The target is [ribosomal protein bS18]-alanine N-acetyltransferase from Fusobacterium.

Target sequence: MGIVYDIDVKILEELEKKCFPNSAYTINQLEEIISDKEKYQILAVSDKNIIKGYIILFDNSESLEIMKIGTLVEYRRQGIGKILIDEISKMKRNIFLEVRESNSAREFYKSCGFEEVGKRKNYYPDTKEAAIIMVKNF

Starting minibinder sequence: DEFRFRRRLREILAELRPFYRRENPDYTEAEWELFKQWVLYYLRGDPEGLAEFDADARAGYEELLLRFLRQ

This is the structural model for those sequences.
């Protein structure tokens, strides 16, 4: 099992649809992301040519933002998300993310060393739900 | 549409922070978070969010953002 960088856009689209069926990025949006290597990075966990999970990062020069992190349902509860977080932590950069207040992934991020540091009211226009800001400092 | 908004927001904030730091060298992280929150409401056109800031804060934030956009 290892980390791979820069996966094919069609593979990434399939992962998005499987992991985020209601909020997947479109093929055109993913092409915009992967074409800008200076601002975006994509990492995946691969085992014998099977992609088990992935992470999409945005680099704003001062910190890394997790835009998406997904694990295929058949590989959940196997630590794939933690493997991805541990890998990006090796970059020794402050990492942050924004997550819906109601999202149970907040506990996963806390278990990976993130702390909740802020809240943005009315962040998600569909529900008016707040976003919780979480950081992992180096 | 939400993707496009968030992408534009990320790009703006990435350049805005070094500008903000130059204009406010003694700023706190709390001050930066408040300005970012105002920028979010401003770019979404969210009058309820904007109303949570007093008039002096809104005027100062608007002037600062306009100076950033003119550079």

Every structure and effect reported here is a computed prediction, not a measurement.

## Round 1

Where the binder carries histidine in place of Arg6 and Arg44 and arginine in place of Glu33, its predicted affinity slips. In the starting design, both arginines hydrogen-bond to target Tyr123, and binder Glu33 pairs with target Arg120. The variant cannot be placed reliably, but shorter side chains near the tyrosine and a reversed charge near the arginine are plausible causes. The start remains the working design.

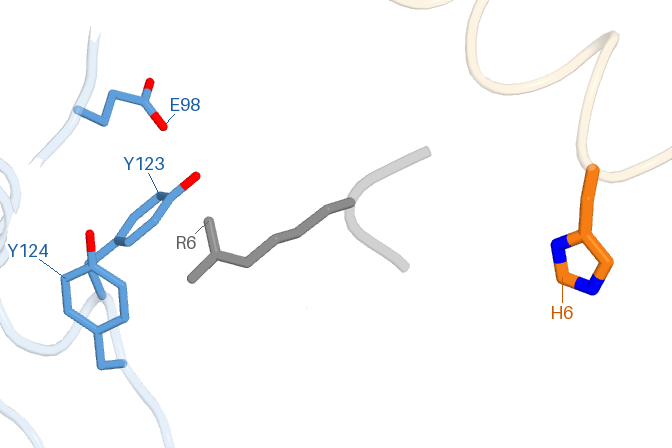
Histidine (orange) in place of binder Arg6 (gray), overlaid on the earlier pose, with target Glu98, Tyr123 and Tyr124 (blue). In every panel, a dashed line is a polar contact in that particular model; the discussion ignores those that don't recur across predictions.

## Round 2

All told, the variant with asparagine in place of Arg17, aspartate in place of Glu33 and glutamate in place of Arg44 is predicted to bind more weakly. The original residues reach target Glu62, Arg120 and the Tyr123 backbone, respectively. Each replacement is shorter and two alter the charge, which may undo these links, although the new arrangement is uncertain.

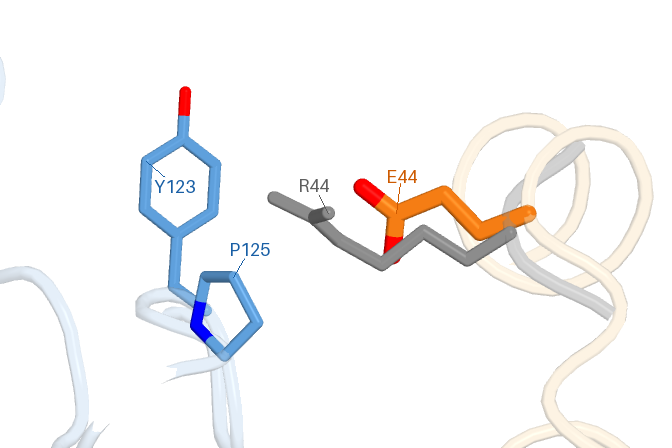
Glutamate in place of binder Arg44, overlaid on the earlier pose, with target Tyr123 and Pro125.

## Round 3

With aspartate in place of Gln37 and phenylalanine in place of Trp38, computed affinity for the target goes up. Gln37, in binder helix 2, only grazes target Arg120 and Lys121, whereas aspartate forms a salt bridge with that arginine. Binder Tyr41 also settles against target Lys121. Position 38 makes no lasting contact either way, so the charge pair is the likelier contributor, though it is not tested alone. Both substitutions enter the working design.

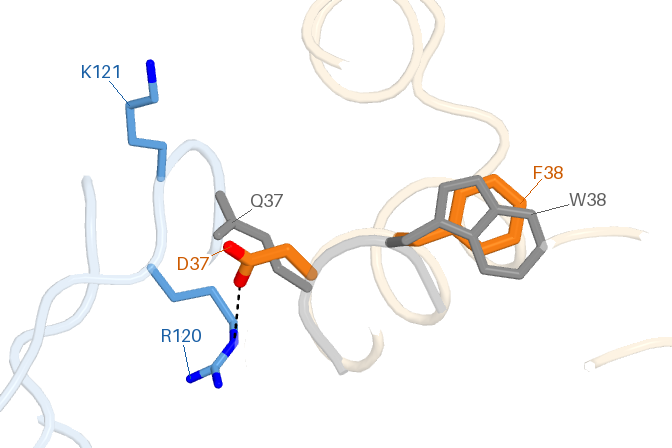
Aspartate and phenylalanine in place of binder Gln37 and Trp38, with target Arg120 and Lys121.

## Round 4

Following substitution of phenylalanine in place of Arg10 and asparagine in place of Arg17, the modelled complex is much less stable. Arg10, in binder helix 1, lies against target Phe58 and Met67 while pairing with target Glu65, and binder Arg17 pairs with target Glu62. No dependable structure emerges, but neither neutral replacement can supply a salt bridge.

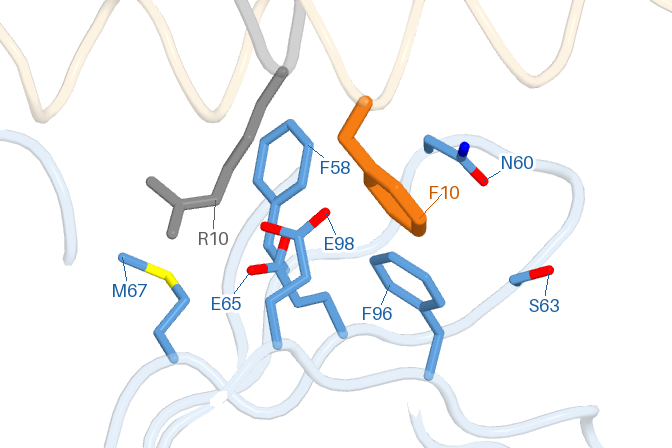
Phenylalanine in place of binder Arg10, with target Phe58, Glu65 and Met67.

## Round 5

Where tyrosine stands in place of Lys36 and threonine in place of Asp46, expected affinity drops. The tyrosine removes a like charge beside target Arg120, rests against it and hydrogen-bonds to target Glu98. However, binder loop position 46 loses its bonds to target Asn122 and Lys128, and binder Leu40 and Arg44 also give up contacts. These losses may outweigh the gains.

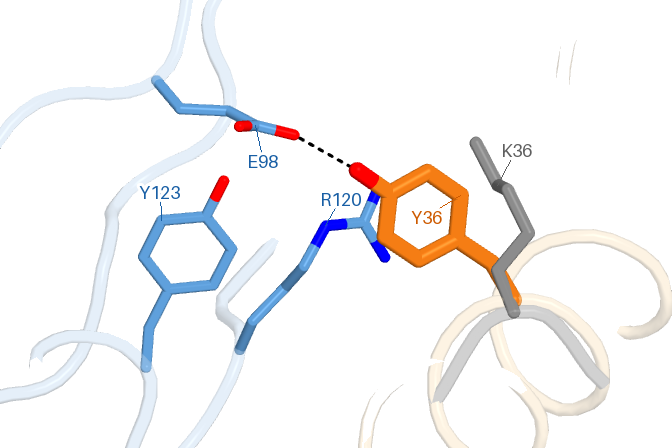
Tyrosine in place of binder Lys36, with target Glu98, Arg120 and Tyr123.

## Round 6

Overall, the variant with valine in place of Arg6 and asparagine in place of Arg17 is computed to bind more weakly. Packing against target Tyr123 and the salt bridge to target Glu62, respectively, fade to glancing contacts. Both replacements appear too short to span the gap from helix 1.

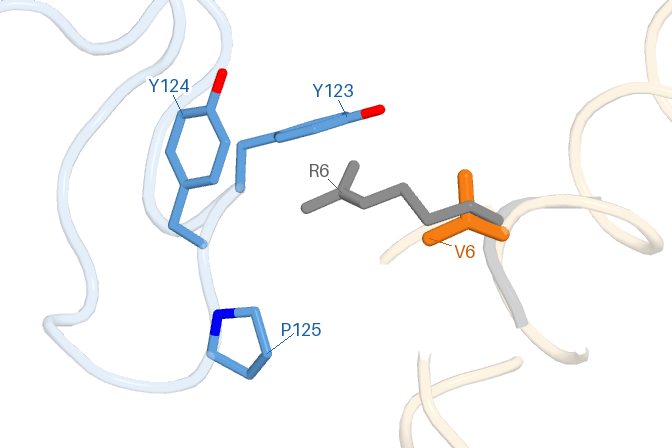
Valine in place of binder Arg6, with target Tyr123, Tyr124 and Pro125.

## Round 7

With lysine in place of Arg21 and proline in place of Leu40, predicted affinity goes down. The lysine loses the salt bridge to target Glu62, and the proline touches target Tyr123 but no longer Arg120. Although binder Arg6 gains a pairing with target Glu98, binder Glu33 and Tyr41 lose contacts, consistent with proline distorting helix 2.

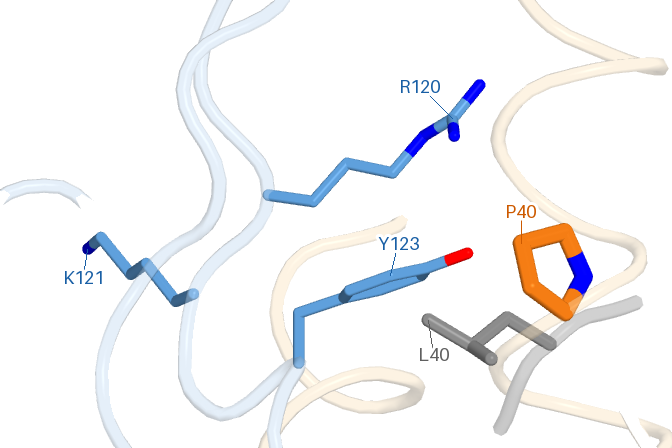
Proline in place of binder Leu40, with target Arg120, Lys121 and Tyr123.

## Round 8

Following introduction of arginine in place of Glu2, leucine in place of Arg10 and lysine in place of Glu11, the predicted complex is far less stable. Beforehand, binder Glu2 touches target Pro125, and binder Glu11 sits near the similarly charged target Asp36. Any relief of that repulsion may be outweighed by leucine's inability to pair with target Glu65, but the variant's placement is unresolved.

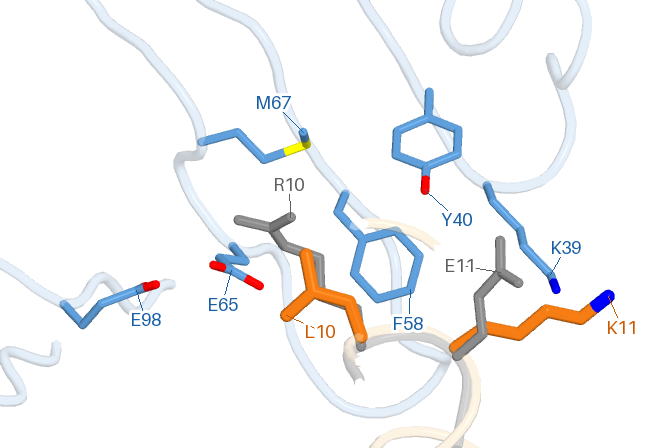
Leucine and lysine in place of binder Arg10 and Glu11, overlaid on the earlier pose, with target Lys39, Phe58 and Glu65.

## Round 9

Where lysine appears in place of Phe3 and Arg4, with methionine in place of Arg10, modelled affinity falls sharply. Binder Phe3 normally nestles against target Tyr25, Gln29 and Ile33, while the arginines pair with target Glu32 and Glu65. The new contacts are unknown. Methionine offers length without charge, and lysine probably suits the phenylalanine's site poorly.

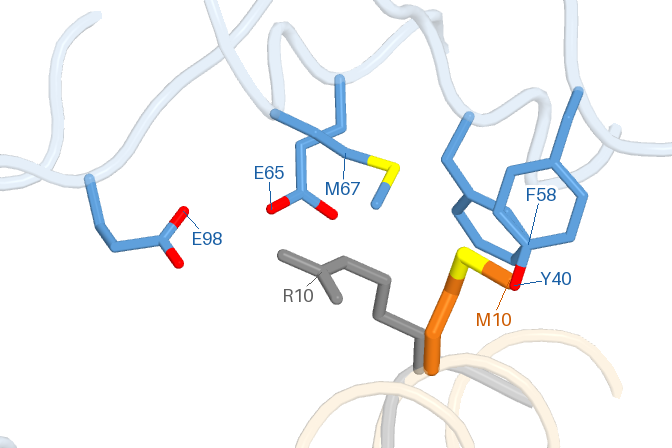
Methionine in place of binder Arg10, overlaid on the earlier pose, with target Phe58, Glu65 and Met67.

## Round 10

All told, the variant with phenylalanine in place of Arg17 and Leu65 and arginine in place of Glu29 is predicted to bind much more strongly. Binder Phe17 lies against target Ser61 and Glu62. The salt bridges from binder positions 17 and 21 to that glutamate give way to one from Arg29, at a previously unengaged helix 2 position that now also touches target Val117 and Val135.

Binder Glu11 and Ala14 gain contact with target Phe58, and the Ala14 backbone hydrogen-bonds to target Ser61. Position 65, in helix 4, remains outside the interface. Broader packing with a retained charge partner may explain the gain, though no substitution is isolated. All three join the working design.

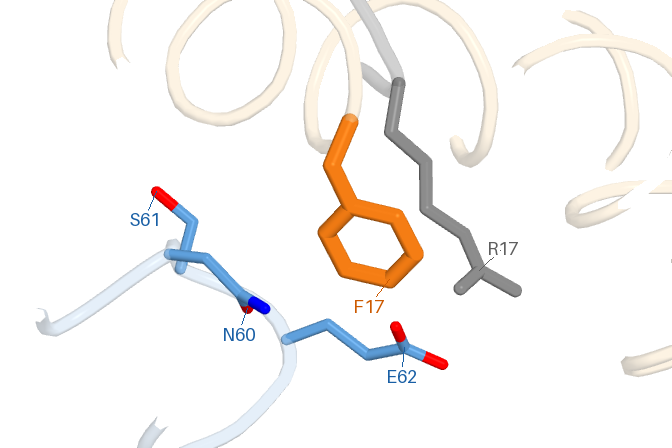
Phenylalanine in place of binder Arg17, with target Asn60, Ser61 and Glu62.

## Round 11

Following substitution of glutamate in place of Arg6, glutamine in place of Ala14 and leucine in place of Lys36, the computed complex is much less stable. No trustworthy arrangement results. Glutamate probably cannot reproduce the arginine's hydrogen bonds to target Tyr123, and glutamine may crowd target Phe58 and Asn60, outweighing any relief of repulsion at position 36.

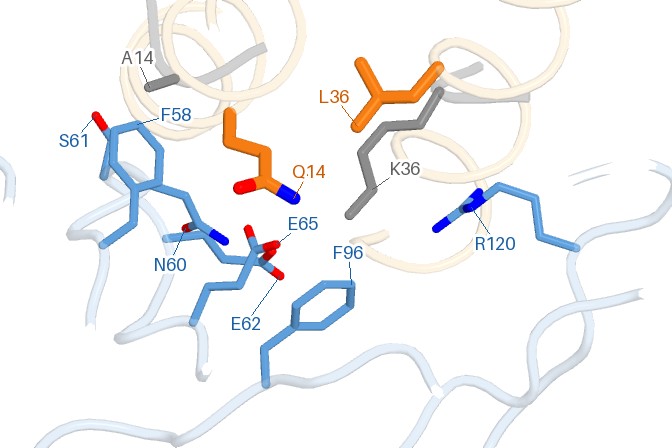
Glutamine and leucine in place of binder Ala14 and Lys36, overlaid on the earlier pose, with target Phe58, Asn60 and Arg120.

## Round 12

Where histidine is put in place of Arg29 and aspartate in place of Lys36, predicted affinity drops steeply. The aspartate gains a salt bridge to target Arg120, but the histidine only hydrogen-bonds to target Glu62 and loses target Val117 and Val135. Helix 1 contacts also shift. Arginine's reach and charge may matter more than the added pairing.

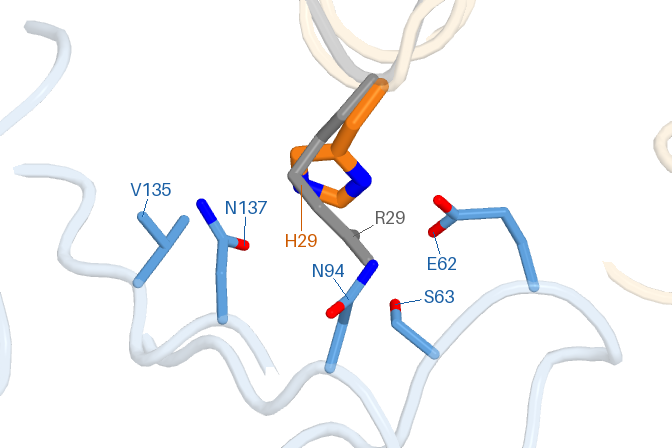
Histidine in place of binder Arg29, with the old binder overlaid on the new pose beside target Glu62, Val135 and Asn137.

## Round 13

Overall, the variant with lysine in place of Arg6 and asparagine in place of Phe17 is expected to bind far more weakly. Lysine still touches target Tyr123 but loses the hydrogen bonds, suggesting that charge alone is insufficient. Asparagine merely brushes target Glu62, and binder Ala14 loses its hold on target Phe58 and Ser61.

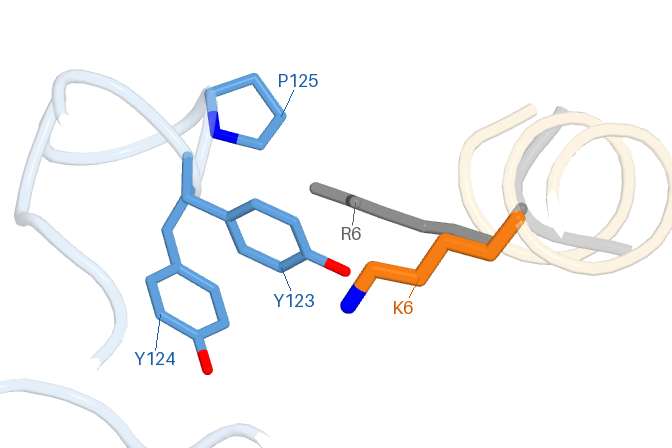
Lysine in place of binder Arg6, with target Tyr123, Tyr124 and Pro125.

## Round 14

With leucine in place of Phe3 and glutamate in place of Asp37, modelled affinity goes down substantially. Leucine touches target Ser23 and Tyr25 but leaves Gln29 and Ile33, while glutamate loses the salt bridge to target Arg120. Binder Arg6 also stops hydrogen-bonding to target Tyr123. Both substitutions are chemically conservative, so exact shape probably matters at one or both sites.

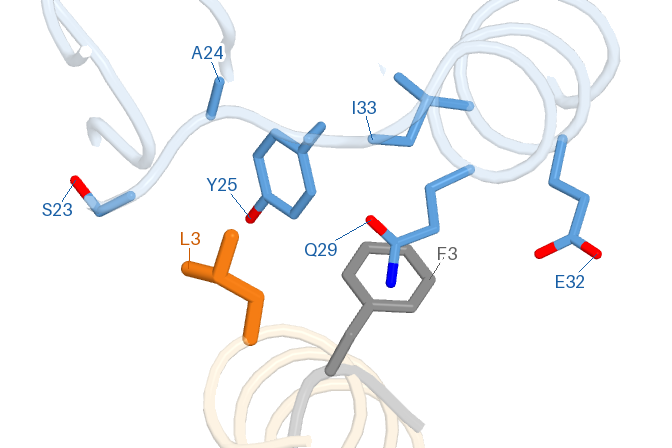
Leucine in place of binder Phe3, with target Ser23, Tyr25, Gln29 and Ile33.

## Round 15

Following introduction of valine in place of Arg6 and alanine in place of Leu40, the predicted complex is far less stable. The smaller side chains lose hold of target Tyr123 and Arg120, respectively, and binder Glu33 and Tyr41 lose hydrogen bonds nearby. Trimming both helices seems to loosen the grip on this stretch of the target.

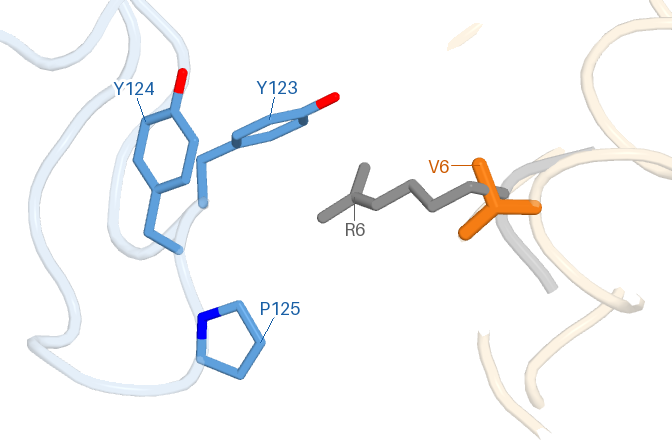
Valine in place of binder Arg6, with target Tyr123, Tyr124 and Pro125.

## Round 16

Where the binder has lysine in place of Arg4, aspartate in place of Phe17 and glutamate in place of Tyr41, computed affinity plunges. The originals engage target Glu32, the Ser61–Glu62 loop and Lys121, respectively. The variant's position is uncertain, but losing both rings and bringing an acid near target Glu62 are likely costs.

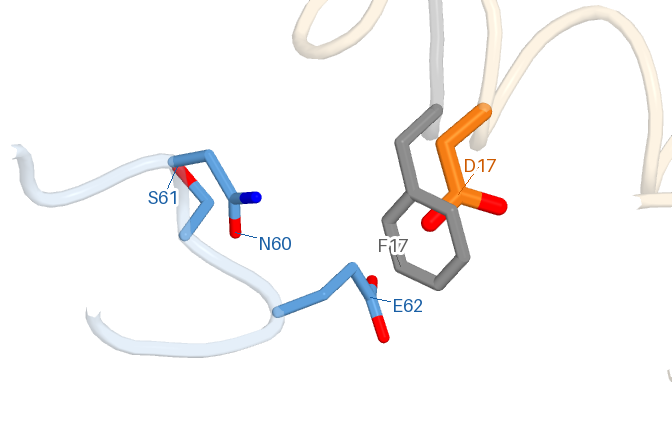
Aspartate in place of binder Phe17, with target Asn60, Ser61 and Glu62.

## Round 17

All told, the variant with tyrosine in place of Phe17 and phenylalanine in place of Leu64 is predicted to bind about as well as the working design. Tyrosine preserves packing against target Ser61 and Glu62, suggesting that either ring fits, and binder position 64 stays outside the interface. Neither substitution is carried forward.

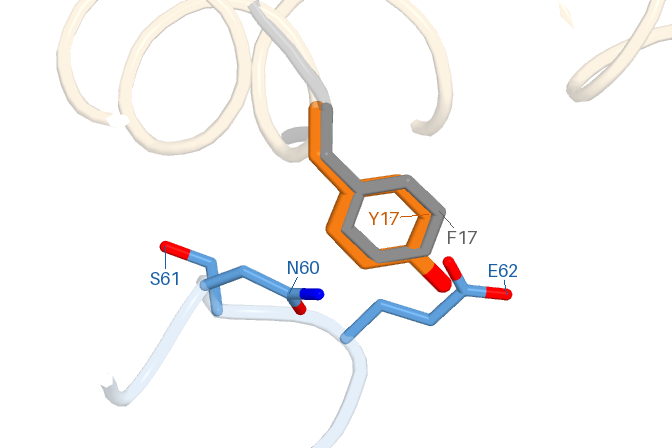
Tyrosine in place of binder Phe17, with target Asn60, Ser61 and Glu62.

## Round 18

With aspartate in place of Ala14, arginine in place of Glu33 and glutamate in place of Leu40, expected affinity goes down sharply. Binder Asp14 gains bonds to target Lys39 and Ser61, and binder Glu40 pairs with target Arg120. However, position 14 leaves target Phe58, and position 33 trades target Arg120 and Ile133 for Val117. The new polar bonds may not repay these losses and the cost of stripping water from charged groups.

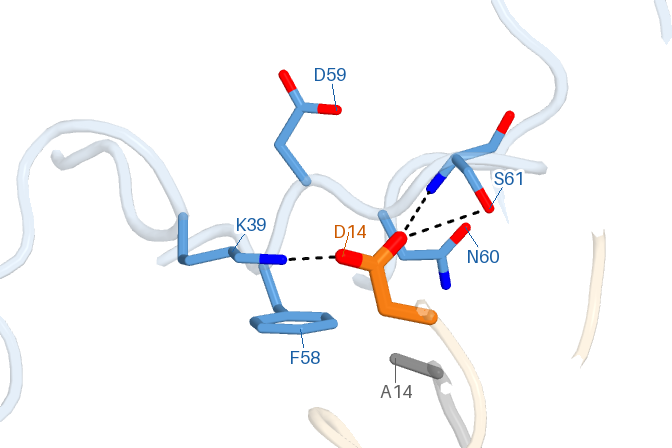
Aspartate in place of binder Ala14, with target Lys39, Phe58, Asn60 and Ser61.

## Final design and target preferences

The best design comes from round 10 and is predicted to bind far more strongly than the start, through a confidently modelled interface. Its new residues are Phe17, Arg29, Asp37, Phe38 and Phe65.

Final sequence: DEFRFRRRLREILAELFPFYRRENPDYTRAEWELFKDFVLYYLRGDPEGLAEFDADARAGYEELFLRFLRQ

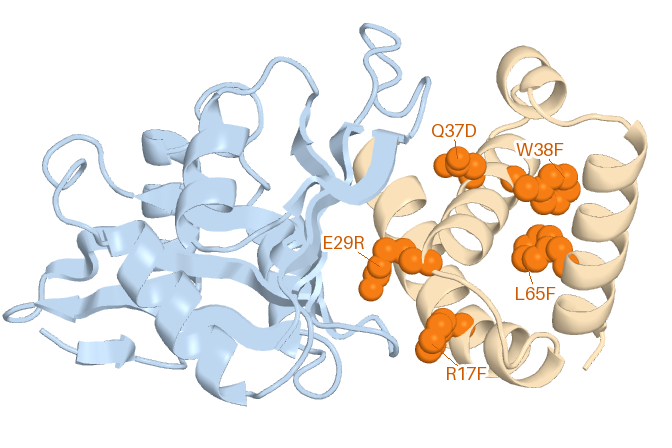
The final complex, with the target pale blue, the binder pale orange and side chains that differ from the start as orange spheres.

Because substitutions always come in groups, preferences at single positions are inferences. On binder helix 1, the predictions favor Phe3 against target Tyr25, Gln29 and Ile33, Arg6 hydrogen-bonded to target Tyr123, and Arg10 lying across target Phe58 and Met67 to pair with Glu65. Beside the target's Asn60–Glu62 loop, they favor a small alanine at binder position 14 and phenylalanine or tyrosine at 17.

On binder helix 2, they favor Arg29 reaching target Glu62 and the nearby valines. Binder Glu33, Asp37 and Leu40 surround target Arg120 with negative charge and nonpolar packing, while binder Tyr41 holds target Lys121.

The predictions weigh against shortening binder Arg6 or Arg29, neutralizing Arg10, putting short polar residues at 17, reversing the charge at 33 and introducing proline into helix 2. They also disfavor variants that add salt bridges at positions 14, 36 or 40 while surrendering established packing and charge pairs.